Engineer: How does an antibody grip a patch that mixes greasy side chains with both signs of charge? On the bacterial cell division protein ZapA, M12, F14 and M31 lie among basic R30, K39 and R41 and acidic D37, D38 and E45. The starting Fv meets it with both chains, HC and LC, each numbered sequentially from its first residue.
Target, ZapA: MNEDQKNKLTVMIFGQQYKIVGNASSNYMRMIAGHVDDKMRQIAESNPRLDTTKIAVLTAVNIADEYFRLKEEYDELVKLLEE
Starting parent, HC then LC: VH: QVQLVESGGGLVKPGGSLRLSCAASGFTISNLFMSWVRQAPGKGLEWVGRIRNRLYRYTTDYAAPVKGRFTFSRDDSKNTLYLQMSSLKTEDTALYYCTTDPYSYDGDEEVVNYWGQGTLVTVSS VL: DIQMTQSPSSLSASVGDRVTITCRASQSIFSYLNWYQQKPGKAPKFLIYAASNLAGGVPSRFRGSGSGTDFTLTISSLQPEDFATYYCQQTMYSRYTFGQGTKVEIK

The two are predicted to dock like this:
Amino acid sequence: MNEDQKNKLTVMIFGQQYKIVGNASSNYMRMIAGHVDDKMRQIAESNPRLDTTKIAVLTAVNIADEYFRLKEEYDELVKLLEE
Amino acid sequence: QVQLVESGGGLVKPGGSLRLSCAASGFTISNLFMSWVRQAPGKGLEWVGRIRNRLYRYTTDYAAPVKGRFTFSRDDSKNTLYLQMSSLKTEDTALYYCTTDPYSYDGDEEVVNYWGQGTLVTVSS
Amino acid sequence: DIQMTQSPSSLSASVGDRVTITCRASQSIFSYLNWYQQKPGKAPKFLIYAASNLAGGVPSRFRGSGSGTDFTLTISSLQPEDFATYYCQQTMYSRYTFGQGTKVEIK
């Protein structure tokens, strides 16, 4: 809501610069941007026929998969601790 | 002041082994990817490879001519990068630089690329 | 591996000249292209990153441009300290590659 309390920075993702605004620290936001950038480059190298839009979508799918796998592991750990 | 200092170069016979070190001072390497670049006398720059940080589990990429013969490692607690070379060939004769990987950020929001002065490896009968 | 081809391999120029060096990648590297300057007996110096961004402390007479496969480094008015060898480097793919270098000499 209040933009004066948000960090603003410019990052490079897949060769393009983006202005990112967020509540996290600049170092954390750069880490996230670097992770997305690295994933996009890996996918582009493995899939040389894809255009940038498809690379971005496939990157989002891969990151979503990582999230749900980690969430499943987390939910199992929580379930064990509740016993 | 920022500094990278390579050491461990020298004369070695073909088939031999050598271990290079790169000590960093004035900055911390723990969050950075690190690279080795070599330059044969009178020749151009040749990328040797990269080692990623702990977040990426120290995974590595090697240039084709050295893959299987060179191994990178790092000790972040000593702020030091290592290059283990084996099965050395005369073609490996070069000045070996350690450098930060391009696009590295050292927490200052500036893109940095630091280089050492190199250590000479000579592979000769 | 991606081949990086620089043109020319060498050139002779006078102080004050505009110098243009080109770098061509064998396939698209988008904007993942760096430029380095190296003087004899010295380590390379970082000049340009991401095709067009000046590294810290680099004079504004240096300019990088291009994307995809074709890139240029331009020095708008050559100075005595600019006589050096210049290298391009792609960092798009897992194995980075340098161009063969362009030597800029005093005419």

Analyst: Keep in mind that every structure here is a computer model and every binding outcome a prediction scored from such models; nothing is measured. In the starting model, LC Y32 does the most: it packs on the target's M12, F14, G15 and R41, and its side chain hydrogen-bonds to D37 and to the backbone of F14 and G15.

Engineer: Take HC G107N in CDR-H3, LC Y32D in CDR-L1, and LC S94K and Y96E in CDR-L3. Does this mutant make the association less stable?

Analyst: Yes, the association is predicted to become less stable, so the parent stays. The model finds no reliable placement, so no new contacts can be read. Y32 and S94, which bonds to the target's E45, were the main contacts at stake; G107 and Y96 only grazed it. Aspartate has no aromatic ring to cover F14, a likely factor, but four substitutions share the result.

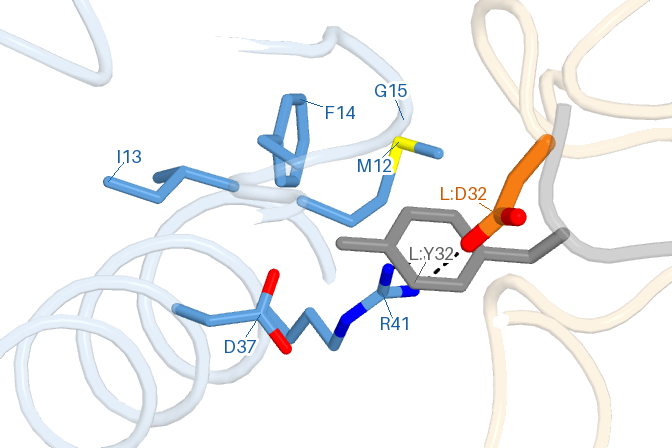
Close-up of LC Y32D near target residues M12, F14, D37 and R41, with the old side chain gray, the new one orange and the target blue. Only one of the repeated predictions is pictured each time, with dashes for its possible hydrogen bonds; the discussion ignores those that don't recur across predictions.

Engineer: Next, HC Y56F in CDR-H2, HC Y103I in CDR-H3, and LC F30Y and S31D in CDR-L1. Should this combination be avoided?

Analyst: Yes, predicted binding drops, and the parent is unchanged. Y56 packs on the target's D38, Y103 on M12 and F30 on F14, while S31 just brushes G15. The mutant's pose is too uncertain to show what replaces them. Isoleucine does give up Y103's aromatic ring, but the blame can't be divided.

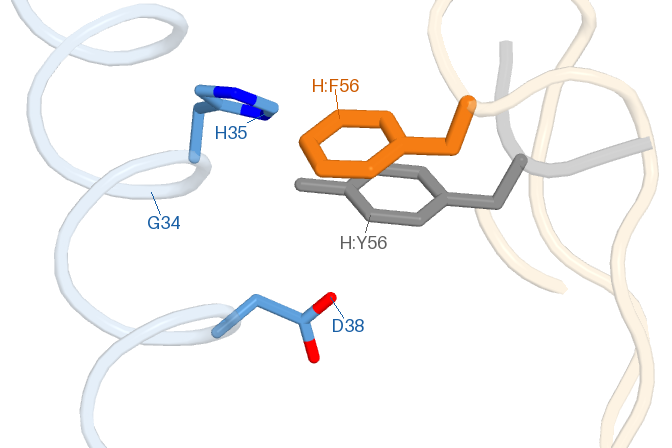
Close-up of HC Y56F beside target residues G34, H35 and D38.

Engineer: And HC Y56F alone: is that variant predicted to bind more strongly?

Analyst: No, it appears to bind more weakly, so the parent stays. The only chemical change is a lost hydroxyl. Y56 packs on acidic D38, and a purely nonpolar ring probably suits that charged neighborhood less well. That is an inference, since the new pose is unreliable.

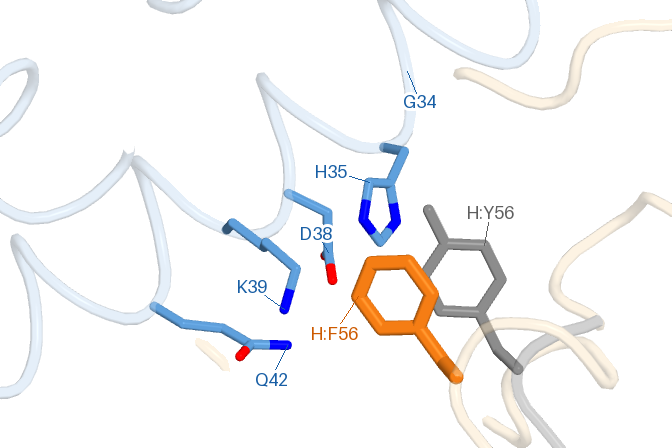
Close-up of HC Y56F with target residues H35, D38, K39 and Q42.

Engineer: LC T91Q, in CDR-L3. Is it something I'd regret ordering, binding-wise?

Analyst: Not really; predicted binding is about unchanged, and the parent is kept. Residue 91 reaches the target's R41 through its backbone, and that hydrogen bond survives, which probably explains why the side chain matters little. Elsewhere, HC F33 gains packing on D38 while LC Y32 loses M12 and G15.

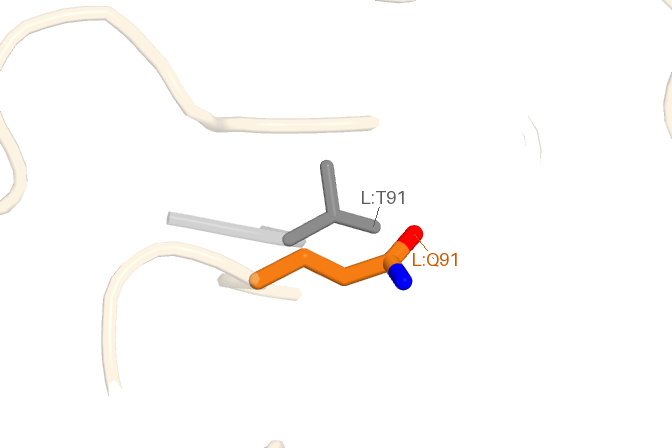
Close-up of LC T91Q, with no target residue near enough to be drawn.

Engineer: Explain how HC Y105P in CDR-H3, LC F30L and Y32R in CDR-L1, and LC Y93R in CDR-L3 together change binding.

Analyst: They erode it badly, by prediction; the parent stays. Y105 packs on the target's R30, F30 on F14, Y93 on E45, and Y32 makes its broad set of contacts. No dependable pose emerges. Three of the four substitutions remove aromatic rings that touch the target, a plausible cause, though the bundle hides each one's share.

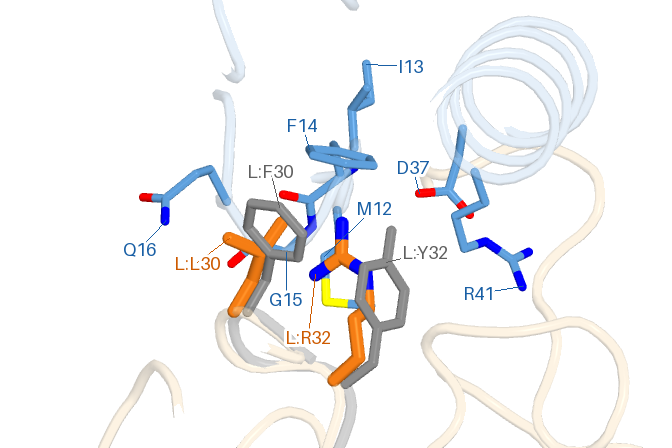
Close-up of LC Y32R and F30L laid onto the earlier pose, near target residues M12, F14, D37 and R41.

Engineer: Now HC N31D and F33Y in CDR-H1, HC D106S in CDR-H3, and LC S31V in CDR-L1. Does this mutant make the association less stable?

Analyst: No, it is predicted to become far more stable, and this mutant becomes the parent. F33 had no steady contact; Y33 packs on the target's D38 and hydrogen-bonds to it, a natural use for a tyrosine hydroxyl. D31 still has no steady contact, while S106 and V31 only graze the target. HC Y56 gains packing on K39 and a hydrogen bond to its backbone. Some packing disappears: HC L55 on M31, HC Y105 on R30, LC Y32 on G15. The gain belongs to the set.

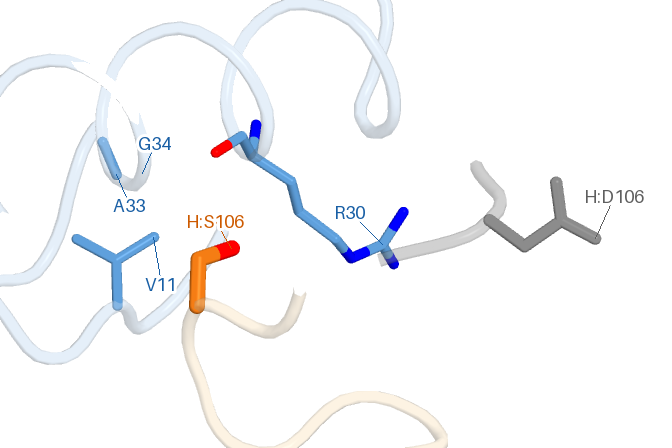
Close-up of HC D106S, old binder laid onto the new pose, near target residues V11, R30, A33 and G34.

Engineer: On that parent, HC Y56R in CDR-H2 with LC T91Q in CDR-L3. Should the pair be avoided?

Analyst: No, it is predicted to improve binding, and it becomes the parent. Y56 packed on the target's H35, D38 and K39 and bonded to the backbone of H35 and K39. R56 keeps H35 and K39, adds a salt bridge with D38 and a hydrogen bond to Q42, and tolerates K39's like charge nearby. Opposite charges meeting at D38 probably help. Q91 keeps its backbone bond to R41; T91Q was neutral alone on the earlier parent, which hints at R56 without proving it.

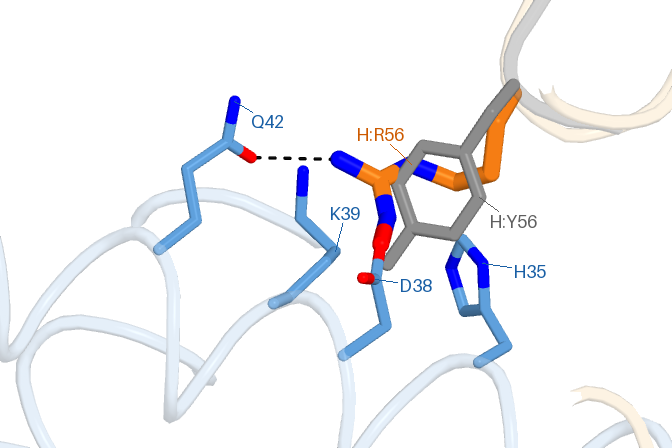
Close-up of HC Y56R with target residues H35, D38, K39 and Q42.

Engineer: HC S106E and G107S in CDR-H3, LC V31S in CDR-L1 and LC Q91T in CDR-L3. Is this variant predicted to bind more strongly?

Analyst: No, it appears to bind far more weakly; the parent stays. S106 packs on the target's A33, its side chain bonds to the backbone of M12, and its backbone pairs with that of R30. E106 merely grazes T10 and V11, perhaps because it is too bulky. The whole pose shifts, and HC E109 loses a salt bridge with R30. T91 keeps the bond to R41; S107 and S31 make little contact. The cause stays shared.

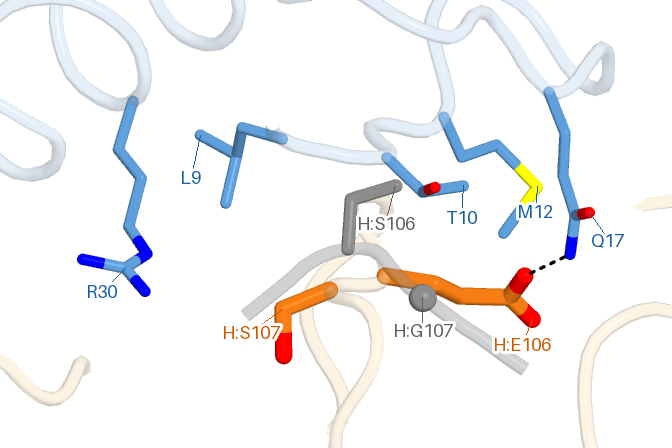
Close-up of HC S106E and G107S, old binder laid onto the new pose, near target residues T10, M12 and R30.

Engineer: LC Y32R by itself, in CDR-L1. Would I regret ordering it, binding-wise?

Analyst: Probably; predicted binding gets much worse, and the parent is kept. Here Y32 packs on the target's F14, D37 and R41 and bonds to D37 and the backbone of F14. Arginine loses the ring and places positive charge near R41, the likely trouble. The pose is unreliable, but this time the substitution stands alone.

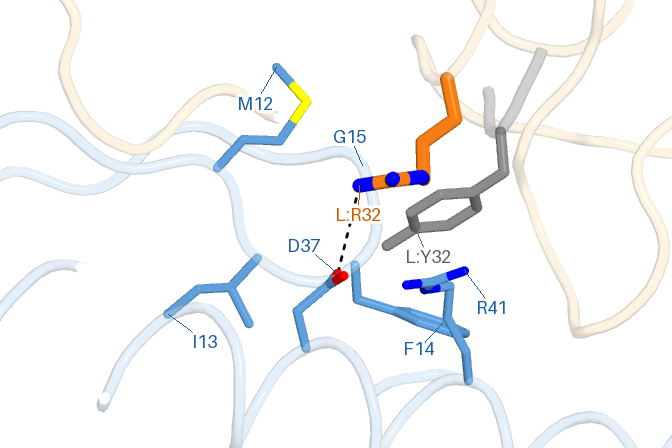
Close-up of LC Y32R with target residues M12, F14, D37 and R41.

Engineer: Explain how HC D31F and Y33I in CDR-H1, HC R56Y in CDR-H2 and LC Y32K in CDR-L1 change binding.

Analyst: They erode it severely, by prediction, and the parent stays. At stake are D31's packing on the target's M31, Y33's and R56's polar contacts with D38, and Y32's contacts with F14, D37 and R41. Isoleucine cannot hydrogen-bond to D38 through its side chain, one likely loss among several. With no trustworthy pose, they can't be ranked.

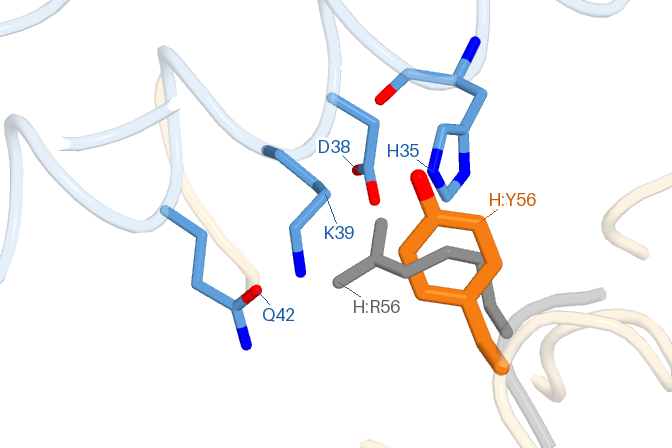
Close-up of HC R56Y laid onto the earlier pose, near target residues H35, D38, K39 and Q42.

Engineer: HC L55Q in CDR-H2, HC D108K in CDR-H3, LC V31I in CDR-L1 and LC M92S in CDR-L3. Does this mutant make the association less stable?

Analyst: Yes, much less stable, by prediction; the parent stays. M92 packs on the target's F14 and R41, whereas S92 only grazes R41, probably because it is smaller and less greasy. Q55 moves from H35 to M31, I31 packs on G15, and K108 skims R30. The pose shifts, costing D31's packing on M31 and Y33's on D38. No single substitution can be blamed.

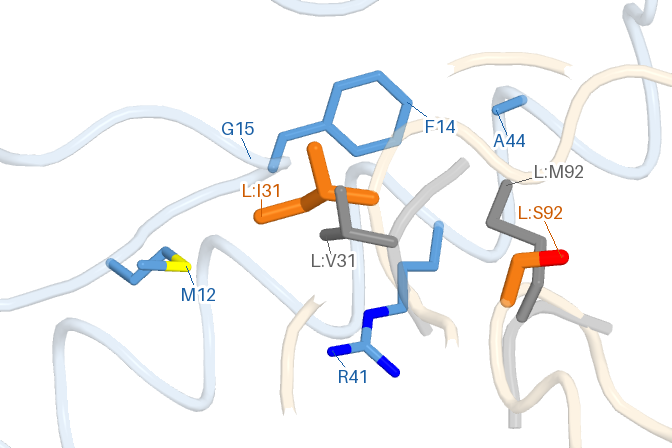
Close-up of LC M92S and V31I near target residues M12, F14, G15 and R41.

Engineer: LC F30I, in CDR-L1. Should it be avoided?

Analyst: No, it is predicted to improve binding, and it becomes the parent. Both side chains pack on the target's F14, so a greasy contact is preserved without the ring. HC R56 even loses its packing on K39. The contacts don't explain the gain.

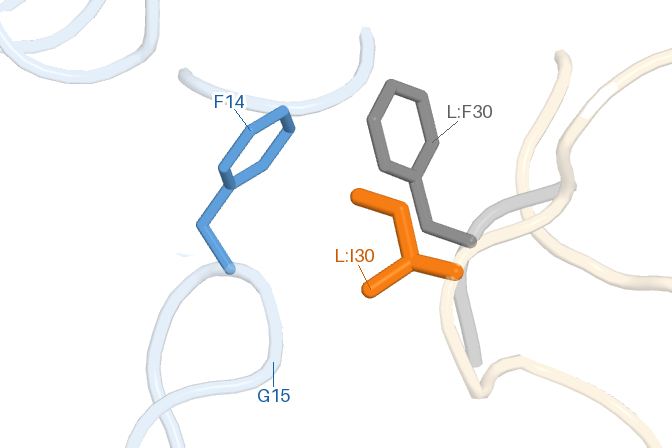
Close-up of LC F30I with target residues F14 and G15.

Engineer: HC Y33A in CDR-H1 with LC Y93I in CDR-L3. Is this variant predicted to bind more strongly?

Analyst: No, it appears to bind far more weakly, so the parent stays. A33 has no steady contact, where Y33 packed on and bonded to the target's D38. I93 still packs on E45, though neighboring S94 loses a hydrogen bond there. The alanine's missing ring and hydroxyl look the more costly, but the pair was not separated.

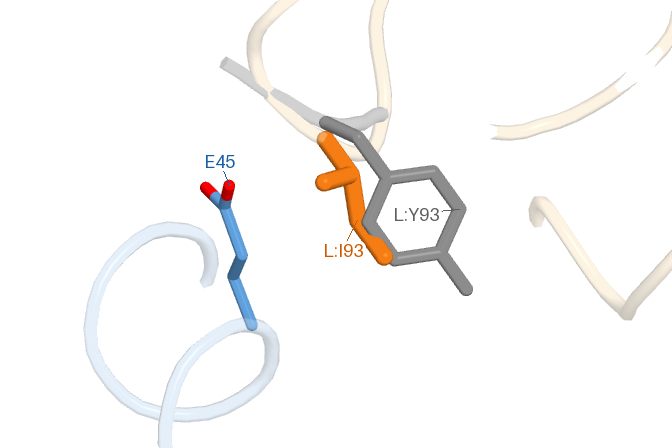
Close-up of LC Y93I with target residue E45.

Engineer: HC R56I in CDR-H2, HC S104R and S106P in CDR-H3, and LC V31Y in CDR-L1. Is this one I'd regret ordering, binding-wise?

Analyst: Probably; predicted binding gets far worse, and the parent is kept. I56 still packs on the target's H35 but, being uncharged, loses the D38 salt bridge, along with the Q42 bond. P106 packs on V11 and M12 in place of S106's hydrogen bonds. R104 gains a salt bridge with D37 near like-charged R41, and Y31 gains contacts with G15. Those gains evidently don't compensate, though the shares are unknown.

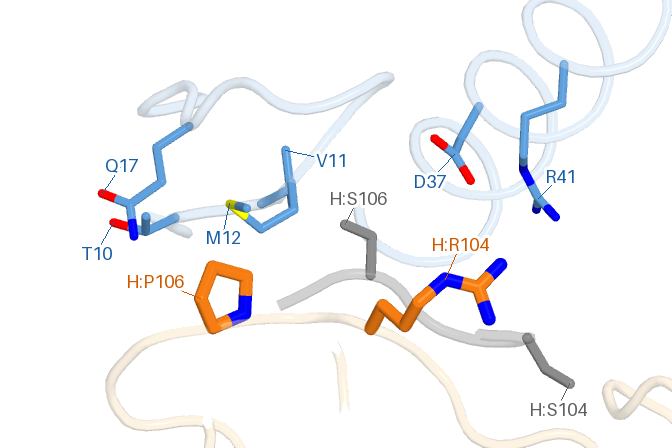
Close-up of HC S106P and S104R, old binder laid onto the new pose, near target residues V11, M12, D37 and R41.

Engineer: Explain how HC S106V and G107Y in CDR-H3, LC Y32K in CDR-L1 and LC Y93K in CDR-L3 change binding.

Analyst: They erode it heavily, by prediction; the parent stays. The parent's S106 bonds, Y32's network and Y93's packing on the target's E45 are all put at risk, while G107 only grazes the target. Valine's side chain cannot hydrogen-bond, and lysine brings no ring; either could contribute. The pose is too uncertain to say more.

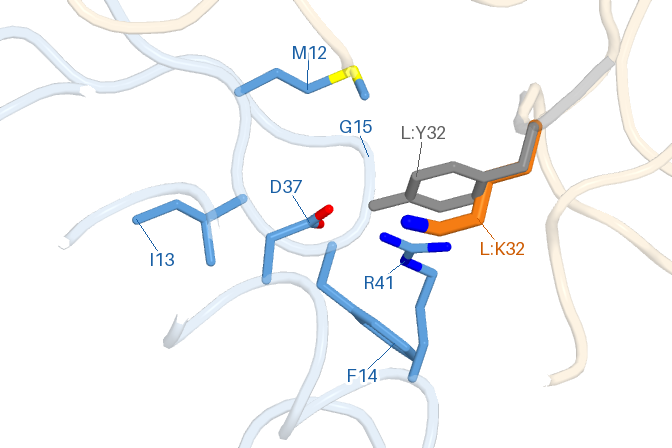
Close-up of LC Y32K laid onto the earlier pose, near target residues M12, F14, D37 and R41.

Engineer: LC I30S, in CDR-L1. Does it make the association less stable?

Analyst: No, predicted stability is about the same, and the parent stays. S30 gives up packing on the target's F14 and just grazes G15. Meanwhile, HC R56 regains packing on K39 and LC Y32 on G15, which may offset the loss.

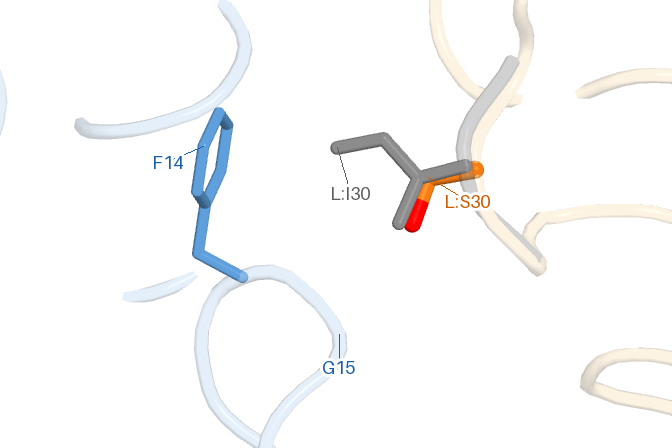
Close-up of LC I30S with target residues F14 and G15.

Engineer: HC R56S in CDR-H2 with LC I30R in CDR-L1. Should the pair be avoided?

Analyst: Not necessarily; it's predicted to be neutral, and the parent stays. S56 trades the salt bridge with the target's D38 for a hydrogen bond to H35, so it remains polar. R30 still packs on F14, though LC Y32 loses M12. Either substitution could be masking the other.

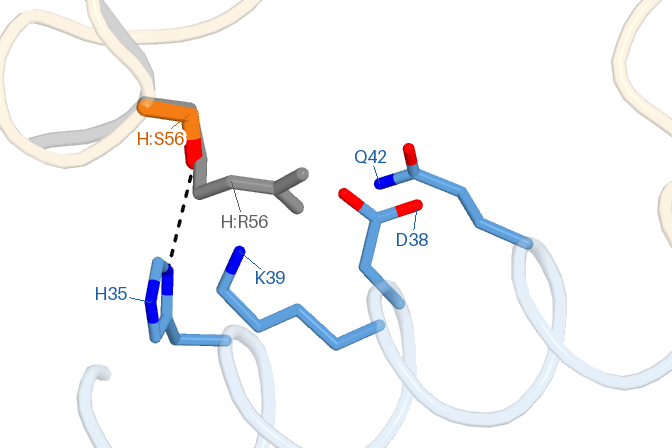
Close-up of HC R56S with target residues H35, D38, K39 and Q42.

Engineer: Which design stands as the overall best?

Analyst: The parent set by LC F30I, predicted to bind far better than the start. It carries HC N31D, F33Y, Y56R and D106S, and LC F30I, S31V and T91Q.
Best design, HC then LC: VH: QVQLVESGGGLVKPGGSLRLSCAASGFTISDLYMSWVRQAPGKGLEWVGRIRNRLRRYTTDYAAPVKGRFTFSRDDSKNTLYLQMSSLKTEDTALYYCTTDPYSYSGDEEVVNYWGQGTLVTVSS VL: DIQMTQSPSSLSASVGDRVTITCRASQSIIVYLNWYQQKPGKAPKFLIYAASNLAGGVPSRFRGSGSGTDFTLTISSLQPEDFATYYCQQQMYSRYTFGQGTKVEIK

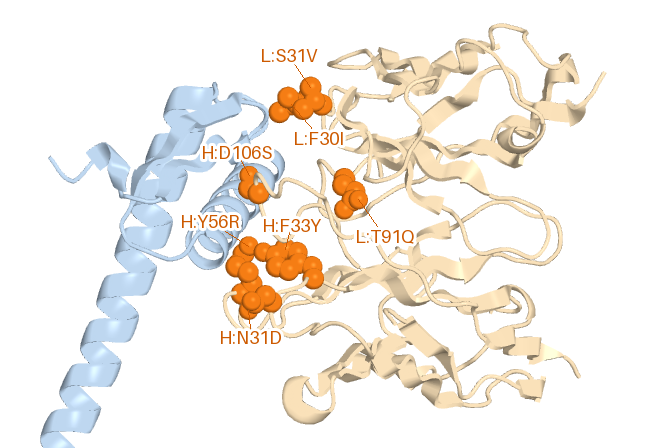
The whole final complex, with the target pale blue, the binder pale orange and the side chains that differ from the start as orange spheres.

Engineer: So what does this target want from a binder?

Analyst: The predictions favor a tyrosine at LC 32, spanning F14, D37 and R41. Aspartate, lysine and arginine all do worse there, and arginine does so alone.

At HC 33 they favor tyrosine, to pack on and bond to D38; isoleucine and alanine appear only in losing combinations. HC 56 should stay polar. Phenylalanine loses alone and isoleucine in a group, while arginine joins a winning pair and serine a neutral one, so the salt bridge with D38 may be useful rather than essential.

HC 106 seems to want a small, polar serine against M12, R30 and A33; glutamate, proline and valine all sit in losing groups, so that lesson is tentative. Keeping LC M92 on F14 and R41, and LC Y93 and S94 at E45, is also sensible, though none was tested alone.

LC 30 is forgiving: isoleucine beats phenylalanine, and serine matches isoleucine. LC 91 works through its backbone, so threonine or glutamine will do. Above all, avoid trading LC Y32's ring for a charge, or making HC 56 purely greasy.